Designing a minibinder against a DUF1398 protein

The target is a bacterial DUF1398 domain-containing protein. The site considered here is a patch of beta strands and neighbouring loops.

Target sequence: MNAIELVQGAMKKAEKIRPKVGGFPYLAECMREAGVLKNVWTLPVGQSTFWTSAGVISVTNSPMVSGFHEVPVFDQEALIKALRADQAGQTTFPEFLSATWEAGVISYEADFSERKVTYLGSQGESYVEAYPAVEIH

Starting binder, a miniprotein of 63 residues: RRTYLFVYRIKDDDGDDVYFLLIVDDDMTDEEIRERAREQYGPLSGRQERALDEFIRLLREAQ

Predicted structure:
């Protein structure tokens, strides 16, 4: 099974089982079970990269910004507010991405084996948040 | 210092859209910026060089 099939299969499984609120741990466990090691979002260009046991794939969406922009200064308090709003089901994914960009995040990485998400600013800032293991069977 | 972003859509040799993305600090020299672009994308096309020239001009105007 190739990397594209691993990721697509994991996403389809997650769509069937994850709750509307608090669903990320379920998506992440589907990814881990399928052999996806990590996922990185590069926010300005809307690129999502998956490292899998079968190789690396990238999905490029429309860029969030185009042209010349000042990068927002990293604001951990604003980032945490965006995270809690999304975890409570209050934002769509595009709204979440926009809020994290406005909080100064340029990329974030989900590590599916360690169950941690790392958010990075442009000048070496970081915020790490763990999520629980869950049952998906 | 301040950090700036360029995102430009350009065509590759096969005619597909790619995004030319650079993130730089305003204390980088023009040559440091050009070298980062070449490290990230390899040799630059004429269109990429013109985009980079525009980026550097905008960066210096923002200072």
């Amino acid at each position: 099974m190739n990397a594209i099939e691993l990721v697509q299969g994991a996403m389809k499984k997650a769509e069937k089982i994850r709750p509307k609120v608090g669903g990320f741990p379920y998506l992440a466990e589907c990814m881990r079970e399928a052999g996806v090691l990590k996922n990185v979002w590069t926010l300005p260009v809307g690129q999502s990269t998956f490292w899998t046991s079968a190789g690396v794939i990238s999905v490029t969406n429309s860029p969030m910004v185009s042209g010349f922009h000042e990068v927002p200064v990293f604001d951990q308090e604003a980032l945490i507010k965006a995270l809690r709003a999304d975890q409570a089901g209050q934002t769509t994914f595009p709204e979440f991405l926009s809020a994290t960009w406005e909080a100064g995040v340029i990329s974030y990485e989900a590590d599916f084996s360690e169950r941690k998400v790392t958010y990075l600013g442009s000048q070496g800032e970081s915020y790490v948040e763990a999520y629980p293991a869950v049952e998906i069977h | 210092r301040r950090t700036y972003l360029f995102v430009y859509r350009i065509k590759d040799d096969d005619g597909d859209d790619v995004y030319f993305l650079l993130i730089v600090d305003d204390d980088m020299t023009d040559e440091e910026i050009r070298e980062r672009a070449r490290e990230q994308y390899g040799p630059l096309s004429g269109r990429q060089e013109r985009a980079l020239d525009e980026f550097i001009r905008l960066l210096r105007e923002a200072q």

Each candidate makes one replacement in the parent sequence, meaning the best design so far. All structures and binding changes described here are computational predictions rather than experimental observations.

1. V7->I lengthens a side chain in the binder's first strand. The starting design has no reliable placement on the target, so V7 has no assignable contacts. Predicted binding verdict: steady. The variant cannot be placed with confidence either, so it says little about what this position prefers. V7 stays.

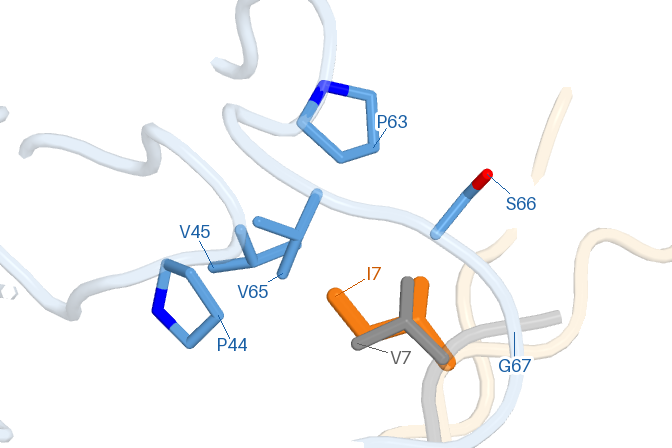
V7->I near target P44, V45, P63, V65, S66 and G67, with the old side chain gray, the new one orange and target residues blue. The close-ups each come from a single predicted structure, whose polar contacts are dashed; some don't hold up in repeat predictions, and the text doesn't count them.

2. L21->W puts a large aromatic ring in the second strand, where the leucine's contacts are likewise unknown. The predicted interaction benefits greatly. The binder now takes a defined position, with W21 against target T42 and V45. The broad indole probably covers enough nonpolar surface to anchor it there. This candidate becomes the parent sequence.

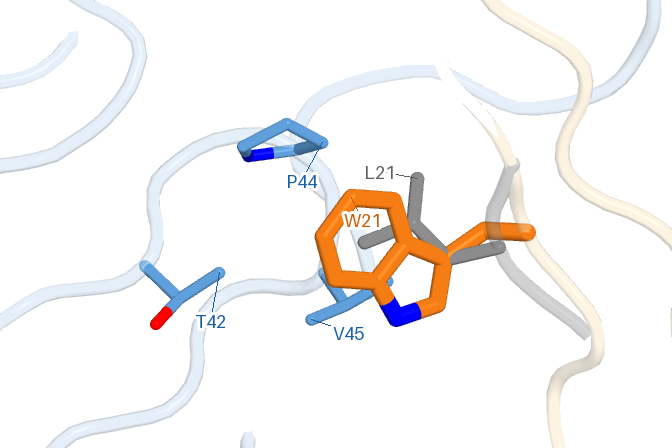
L21->W with target T42, P44 and V45.

3. L5->R replaces a first-strand leucine that rests against target P44 and W101 and forms a backbone hydrogen bond with target H69. In the model, it appears to compromise binding. R5 keeps that bond, hydrogen bonds to the backbone of target V65 and G67, and contacts V65, H69 and V71. Elsewhere, binder W21 reaches target P44, and binder D25 bonds to target Q123. These additions probably fail to repay the cost of putting a charge in a largely nonpolar spot. L5 is kept.

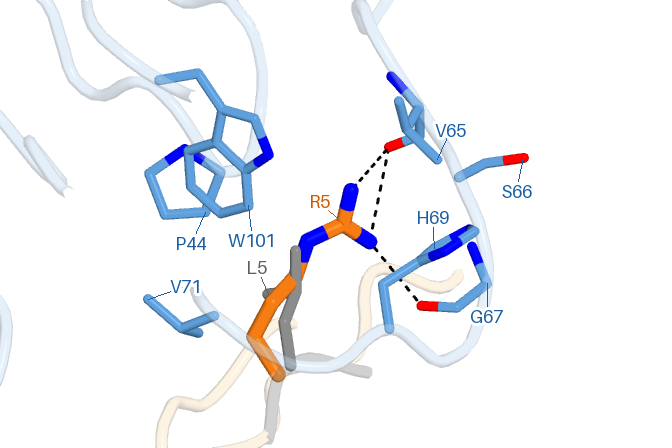
L5->R among target P44, V65, G67, H69, V71 and W101.

4. R2->Y changes a loop residue near the binder's N-terminus that lies against target E70 and forms a salt bridge with it. Computed binding verdict: worsened. Tyrosine still touches E70 but cannot pair with its charge, which suggests that the charge is what makes arginine useful here. The hydrogen bond from binder D25 to target Q123 also appears again. R2 stays.

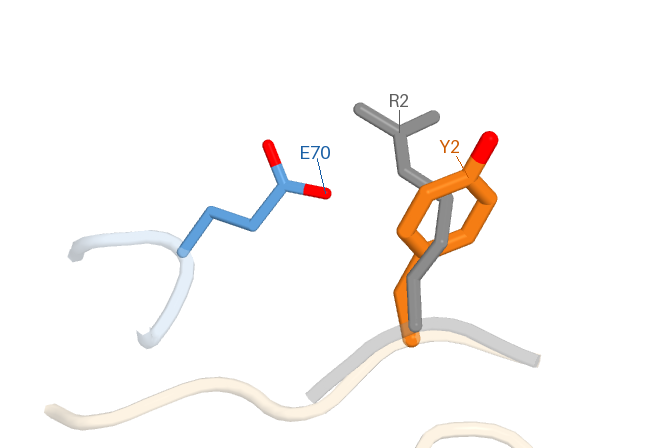
R2->Y beside target E70.

5. V7->P alters a strand residue that, in the parent sequence, contacts target P63 and pairs backbone to backbone with target G67. The modelled interaction suffers badly, and the binder loses its reliable placement. Proline has no amide hydrogen to donate and fits poorly in a regular strand, so it likely breaks the pairing between the two proteins. The replacement is dropped.

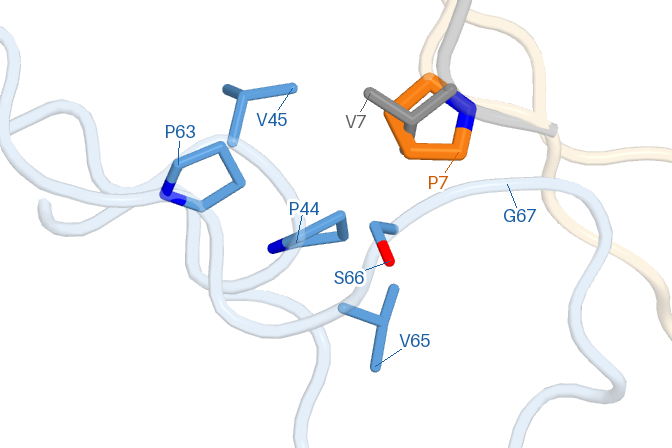
V7->P near target P44, V45, P63, V65, S66 and G67.

6. Y19->F removes the hydroxyl from a second-strand ring that sits on target P63. By the prediction, it appears to be neutral. F19 keeps that contact and also meets target V45 and T60, with no evident gain. The ring seems to be sufficient without its hydroxyl. The parent sequence keeps Y19.

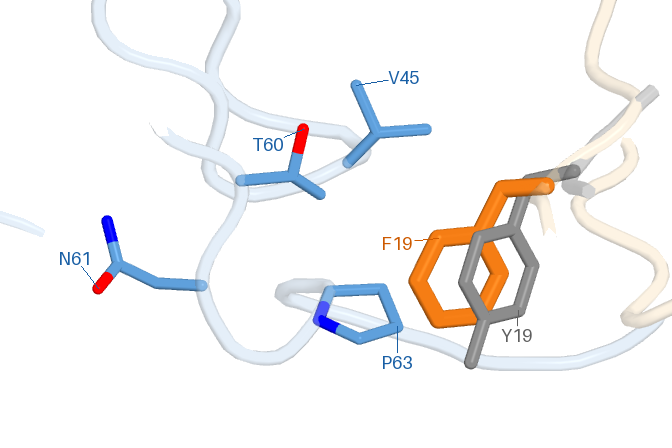
Y19->F with target V45, T60, N61 and P63.

7. F6->L exchanges a first-strand ring that only grazes target G67 and F68 for a smaller hydrophobic side chain. The verdict on predicted binding is no change. Leucine brushes the same residues just as lightly. Side chains alternate sides along a strand, so position 6 probably points away from the surface that its neighbours contact. F6 remains.

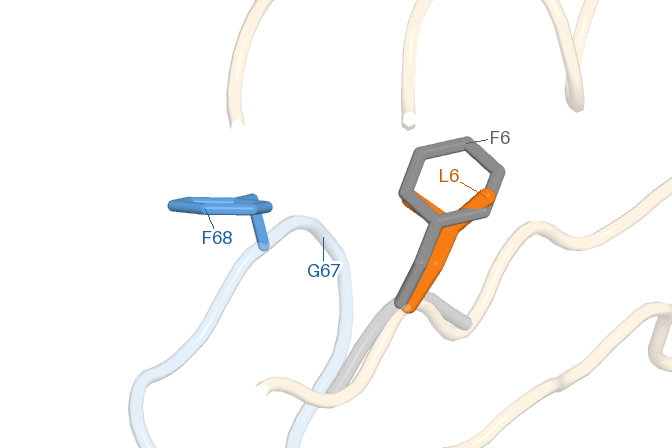
F6->L next to target G67 and F68.

8. D25->R reverses a charge at the end of the second strand, where aspartate makes only glancing contact with target Q123. The computed interaction benefits greatly. R25 itself finds no lasting partner on the target, but other binder residues adjust: R1 gains a hydrogen bond to target Q123 through backbone, T3 trades its hydrogen bond with Q123 for packing, and I23 meets target V71. Both proteins are acidic overall, so reduced repulsion may contribute, as may a better-seated N-terminus. R25 joins W21 in the parent sequence.

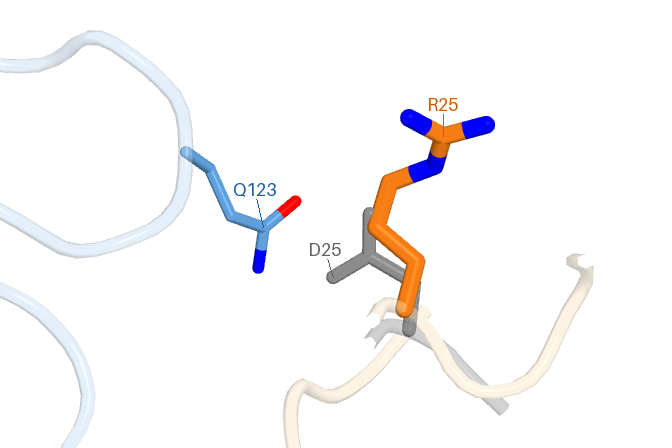
D25->R with target Q123.

9. Y4->S shrinks a first-strand residue that lies across target F68 and E70. In the model, it appears to compromise binding severely. Serine still contacts F68 but no longer reaches E70. The likely cost is the broad surface that the ring buries against the target's strand. Y4 is retained.

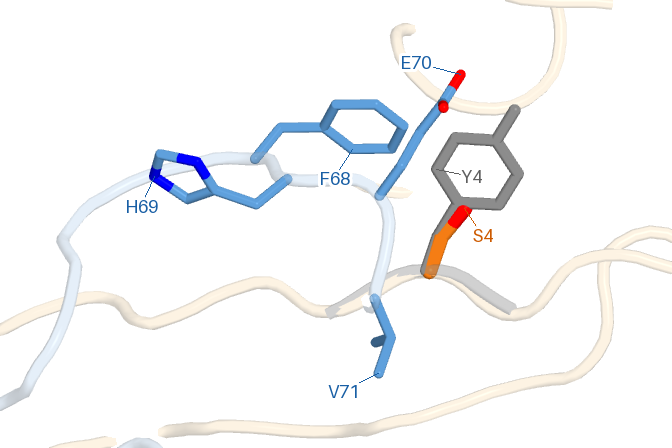
Y4->S alongside target F68, H69, E70 and V71.

10. R1->E reverses the charge of the binder's first residue, which has a backbone hydrogen bond with target Q123. Predicted binding verdict: worsened. E1 loses the bond and only skims Q123. A backbone bond need not depend on the side chain, so the effect may be indirect, with the negative charge shifting the terminus away from an acidic target. R1 stays.

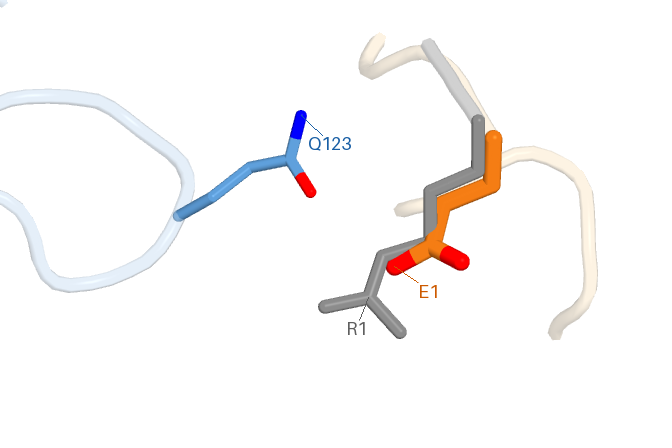
R1->E near target Q123.

11. Y4->F takes the hydroxyl off the binder tyrosine that covers target F68 and E70. The modelled interaction is essentially unaffected. Phenylalanine keeps both contacts. Set beside the serine result, this suggests that the ring does the work at position 4 and the hydroxyl is dispensable. The parent sequence is unchanged.

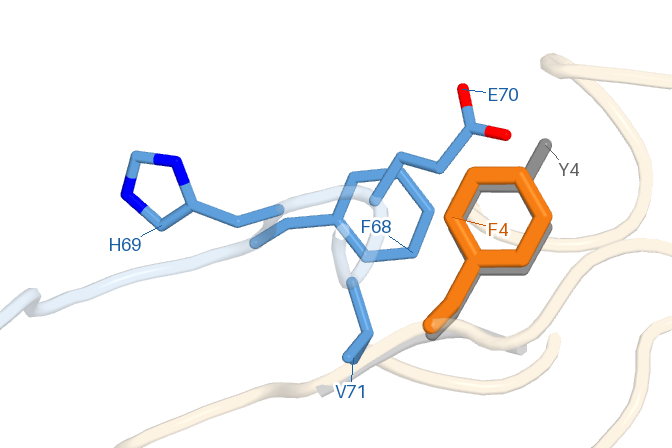
Y4->F alongside target F68, H69, E70 and V71.

12. W21->I puts a smaller, branched side chain in place of the indole resting on target T42 and V45. By the prediction, it appears to weaken binding sharply. I21 reaches only V45. Binder R1 also loses its bond to target Q123, T3 returns from packing against Q123 to hydrogen bonding with it, and binder I23 leaves target V71. With leucine and isoleucine both far behind tryptophan, this position seems to need breadth as well as hydrophobicity. W21 stays.

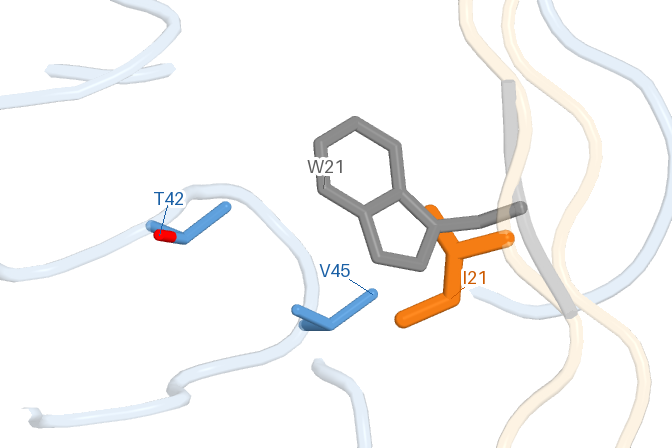
W21->I with target T42 and V45.

13. L5->I moves the branch point of a side chain that now contacts target P44, V65 and W101, while its backbone pairs with target H69. Computed binding verdict: improved. I5 keeps the backbone bond and the P44 and V65 contacts, and exchanges W101 for packing against target H69 and V71. Isoleucine favors strands, and it reaches much the same surface as arginine without burying a charge, which may explain the gain. I5 enters the parent sequence.

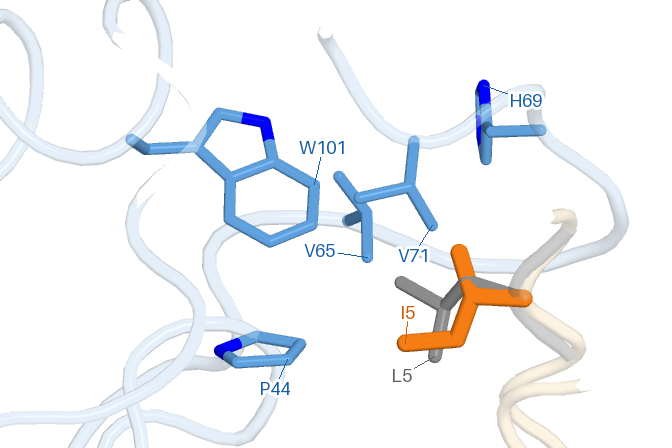
L5->I among target P44, V65, H69, V71 and W101.

14. E39->R reverses a charge in the binder's first helix, at a position with no persistent target contact. The predicted interaction is about the same, and arginine makes no such contact either. Since the change in net charge matches that of D25->R, the location of a charge seems to matter more than the total. E39 is kept.

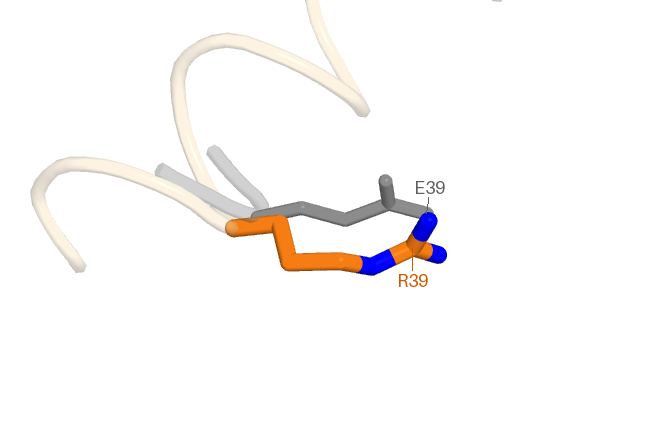
E39->R, with no target residue close enough to be drawn.

15. R9->P introduces proline farther along the first strand, where arginine has no regular partner on the target. In the model, it appears to be neutral. P9 also stays clear of the interface. Unlike position 7, this position makes no backbone bond to the target, which probably explains the tolerance. R9 remains.

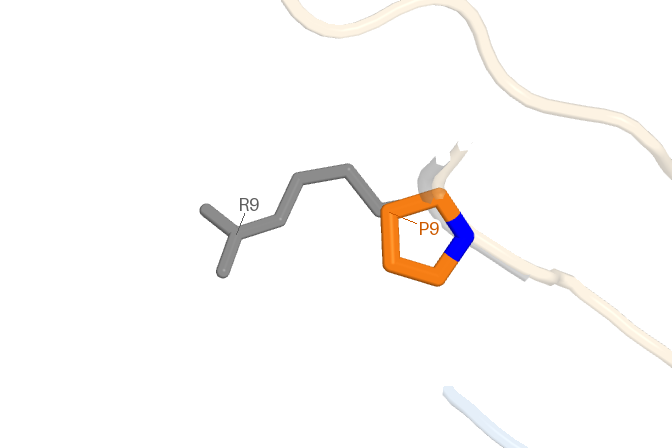
R9->P, with no target residue within drawing range.

16. D26->T removes a negative charge from the loop after the second strand, where aspartate does not consistently touch the target. The verdict on predicted binding is a decline. Threonine does not engage the target either, although binder Y4 gains a contact with target H69. The contacts do not explain this result. D26 stays.

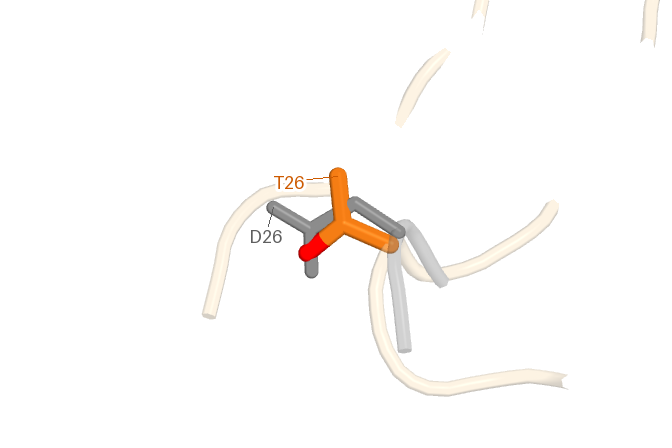
D26->T, with no target residue near enough to show.

17. E61->A trims a charged side chain in the second helix that has no sustained contact with the target. The computed interaction is largely unaffected. Alanine also sits outside the interface, and it suits helices, so probably little is disturbed. The parent sequence keeps E61.

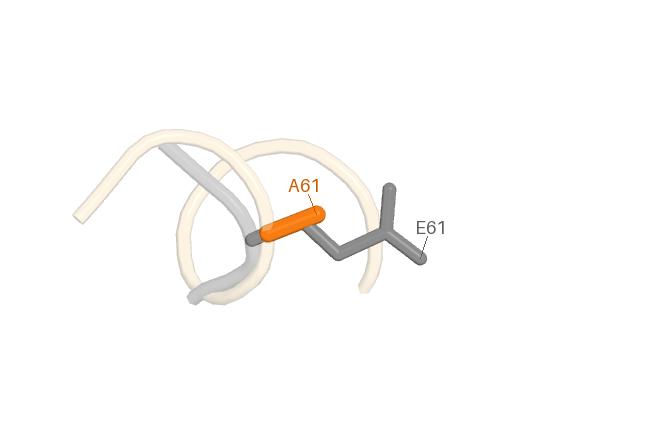
E61->A, with no target residue close enough to appear.

18. L59->G removes a second-helix side chain that leans on target F68. By the prediction, it appears to compromise binding. Glycine makes only faint contact with F68. Besides giving up hydrophobic packing, it may loosen the helix through its flexible backbone. L59 is retained.

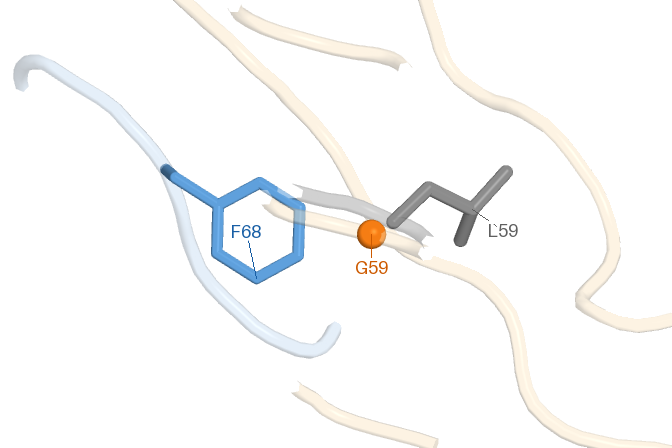
L59->G beside target F68.

19. I33->V shortens a first-helix residue that makes no stable contact with the target. Predicted binding verdict: steady. Valine makes none either, but binder L59 loses its contact with target F68. That this costs so little hints that the glycine penalty at position 59 comes partly from the binder's own structure. I33 stays.

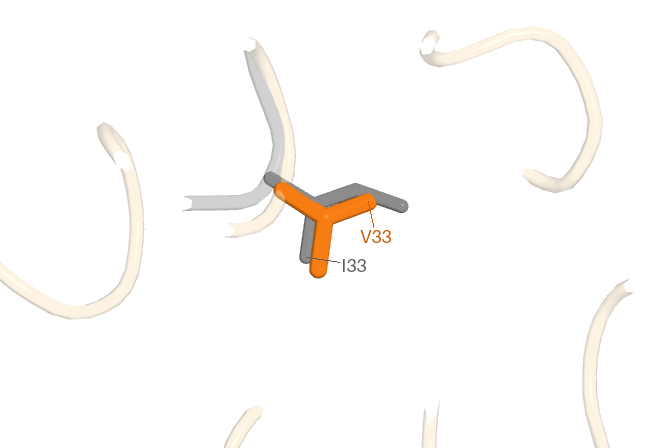
I33->V, with no target residue near enough to be drawn.

The best design carries L5->I/L21->W/D25->R. It has a confidently modelled interface and is predicted to bind far better than the starting design.

Final sequence: RRTYIFVYRIKDDDGDDVYFWLIVRDDMTDEEIRERAREQYGPLSGRQERALDEFIRLLREAQ

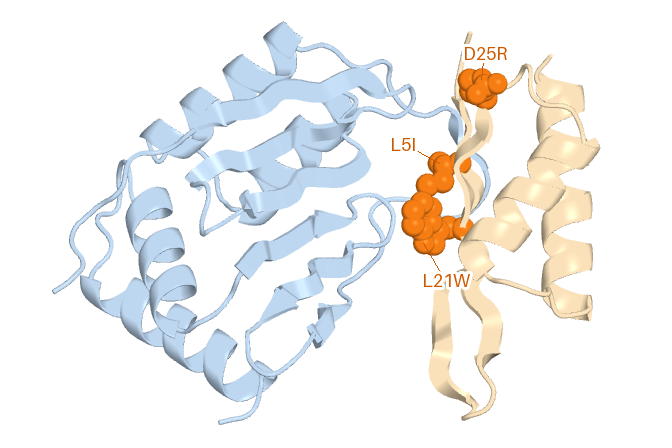
The whole final complex, with the target pale blue, the binder pale orange and the side chains changed by L5->I/L21->W/D25->R as orange spheres.

The predictions favor a binder that lays a strand along this target, with the backbones of binder T3, I5 and V7 hydrogen bonded to target V71, H69 and G67. Nonpolar side chains surround that pairing. Tryptophan at binder position 21 covers target T42 and V45, and isoleucine is the best residue tried at position 5. Either tyrosine or phenylalanine serves at position 4, over target F68 and E70, and at position 19, over target P63. Binder I23 meets target V71 and I106, while F55, L58, L59 and A62 of the binder's second helix gather around target F68.

At the edge of the interface, the predictions favor arginine at binder position 2 for its salt bridge to target E70, and arginine over an acidic residue at positions 1 and 25. They argue against proline in the paired part of the strand, arginine at position 5, loss of the ring at 4 or 21, and glycine at 59. Positions away from the target are often tolerant, but 25 and 26 show that a residue can change predicted binding with little or no contact of its own.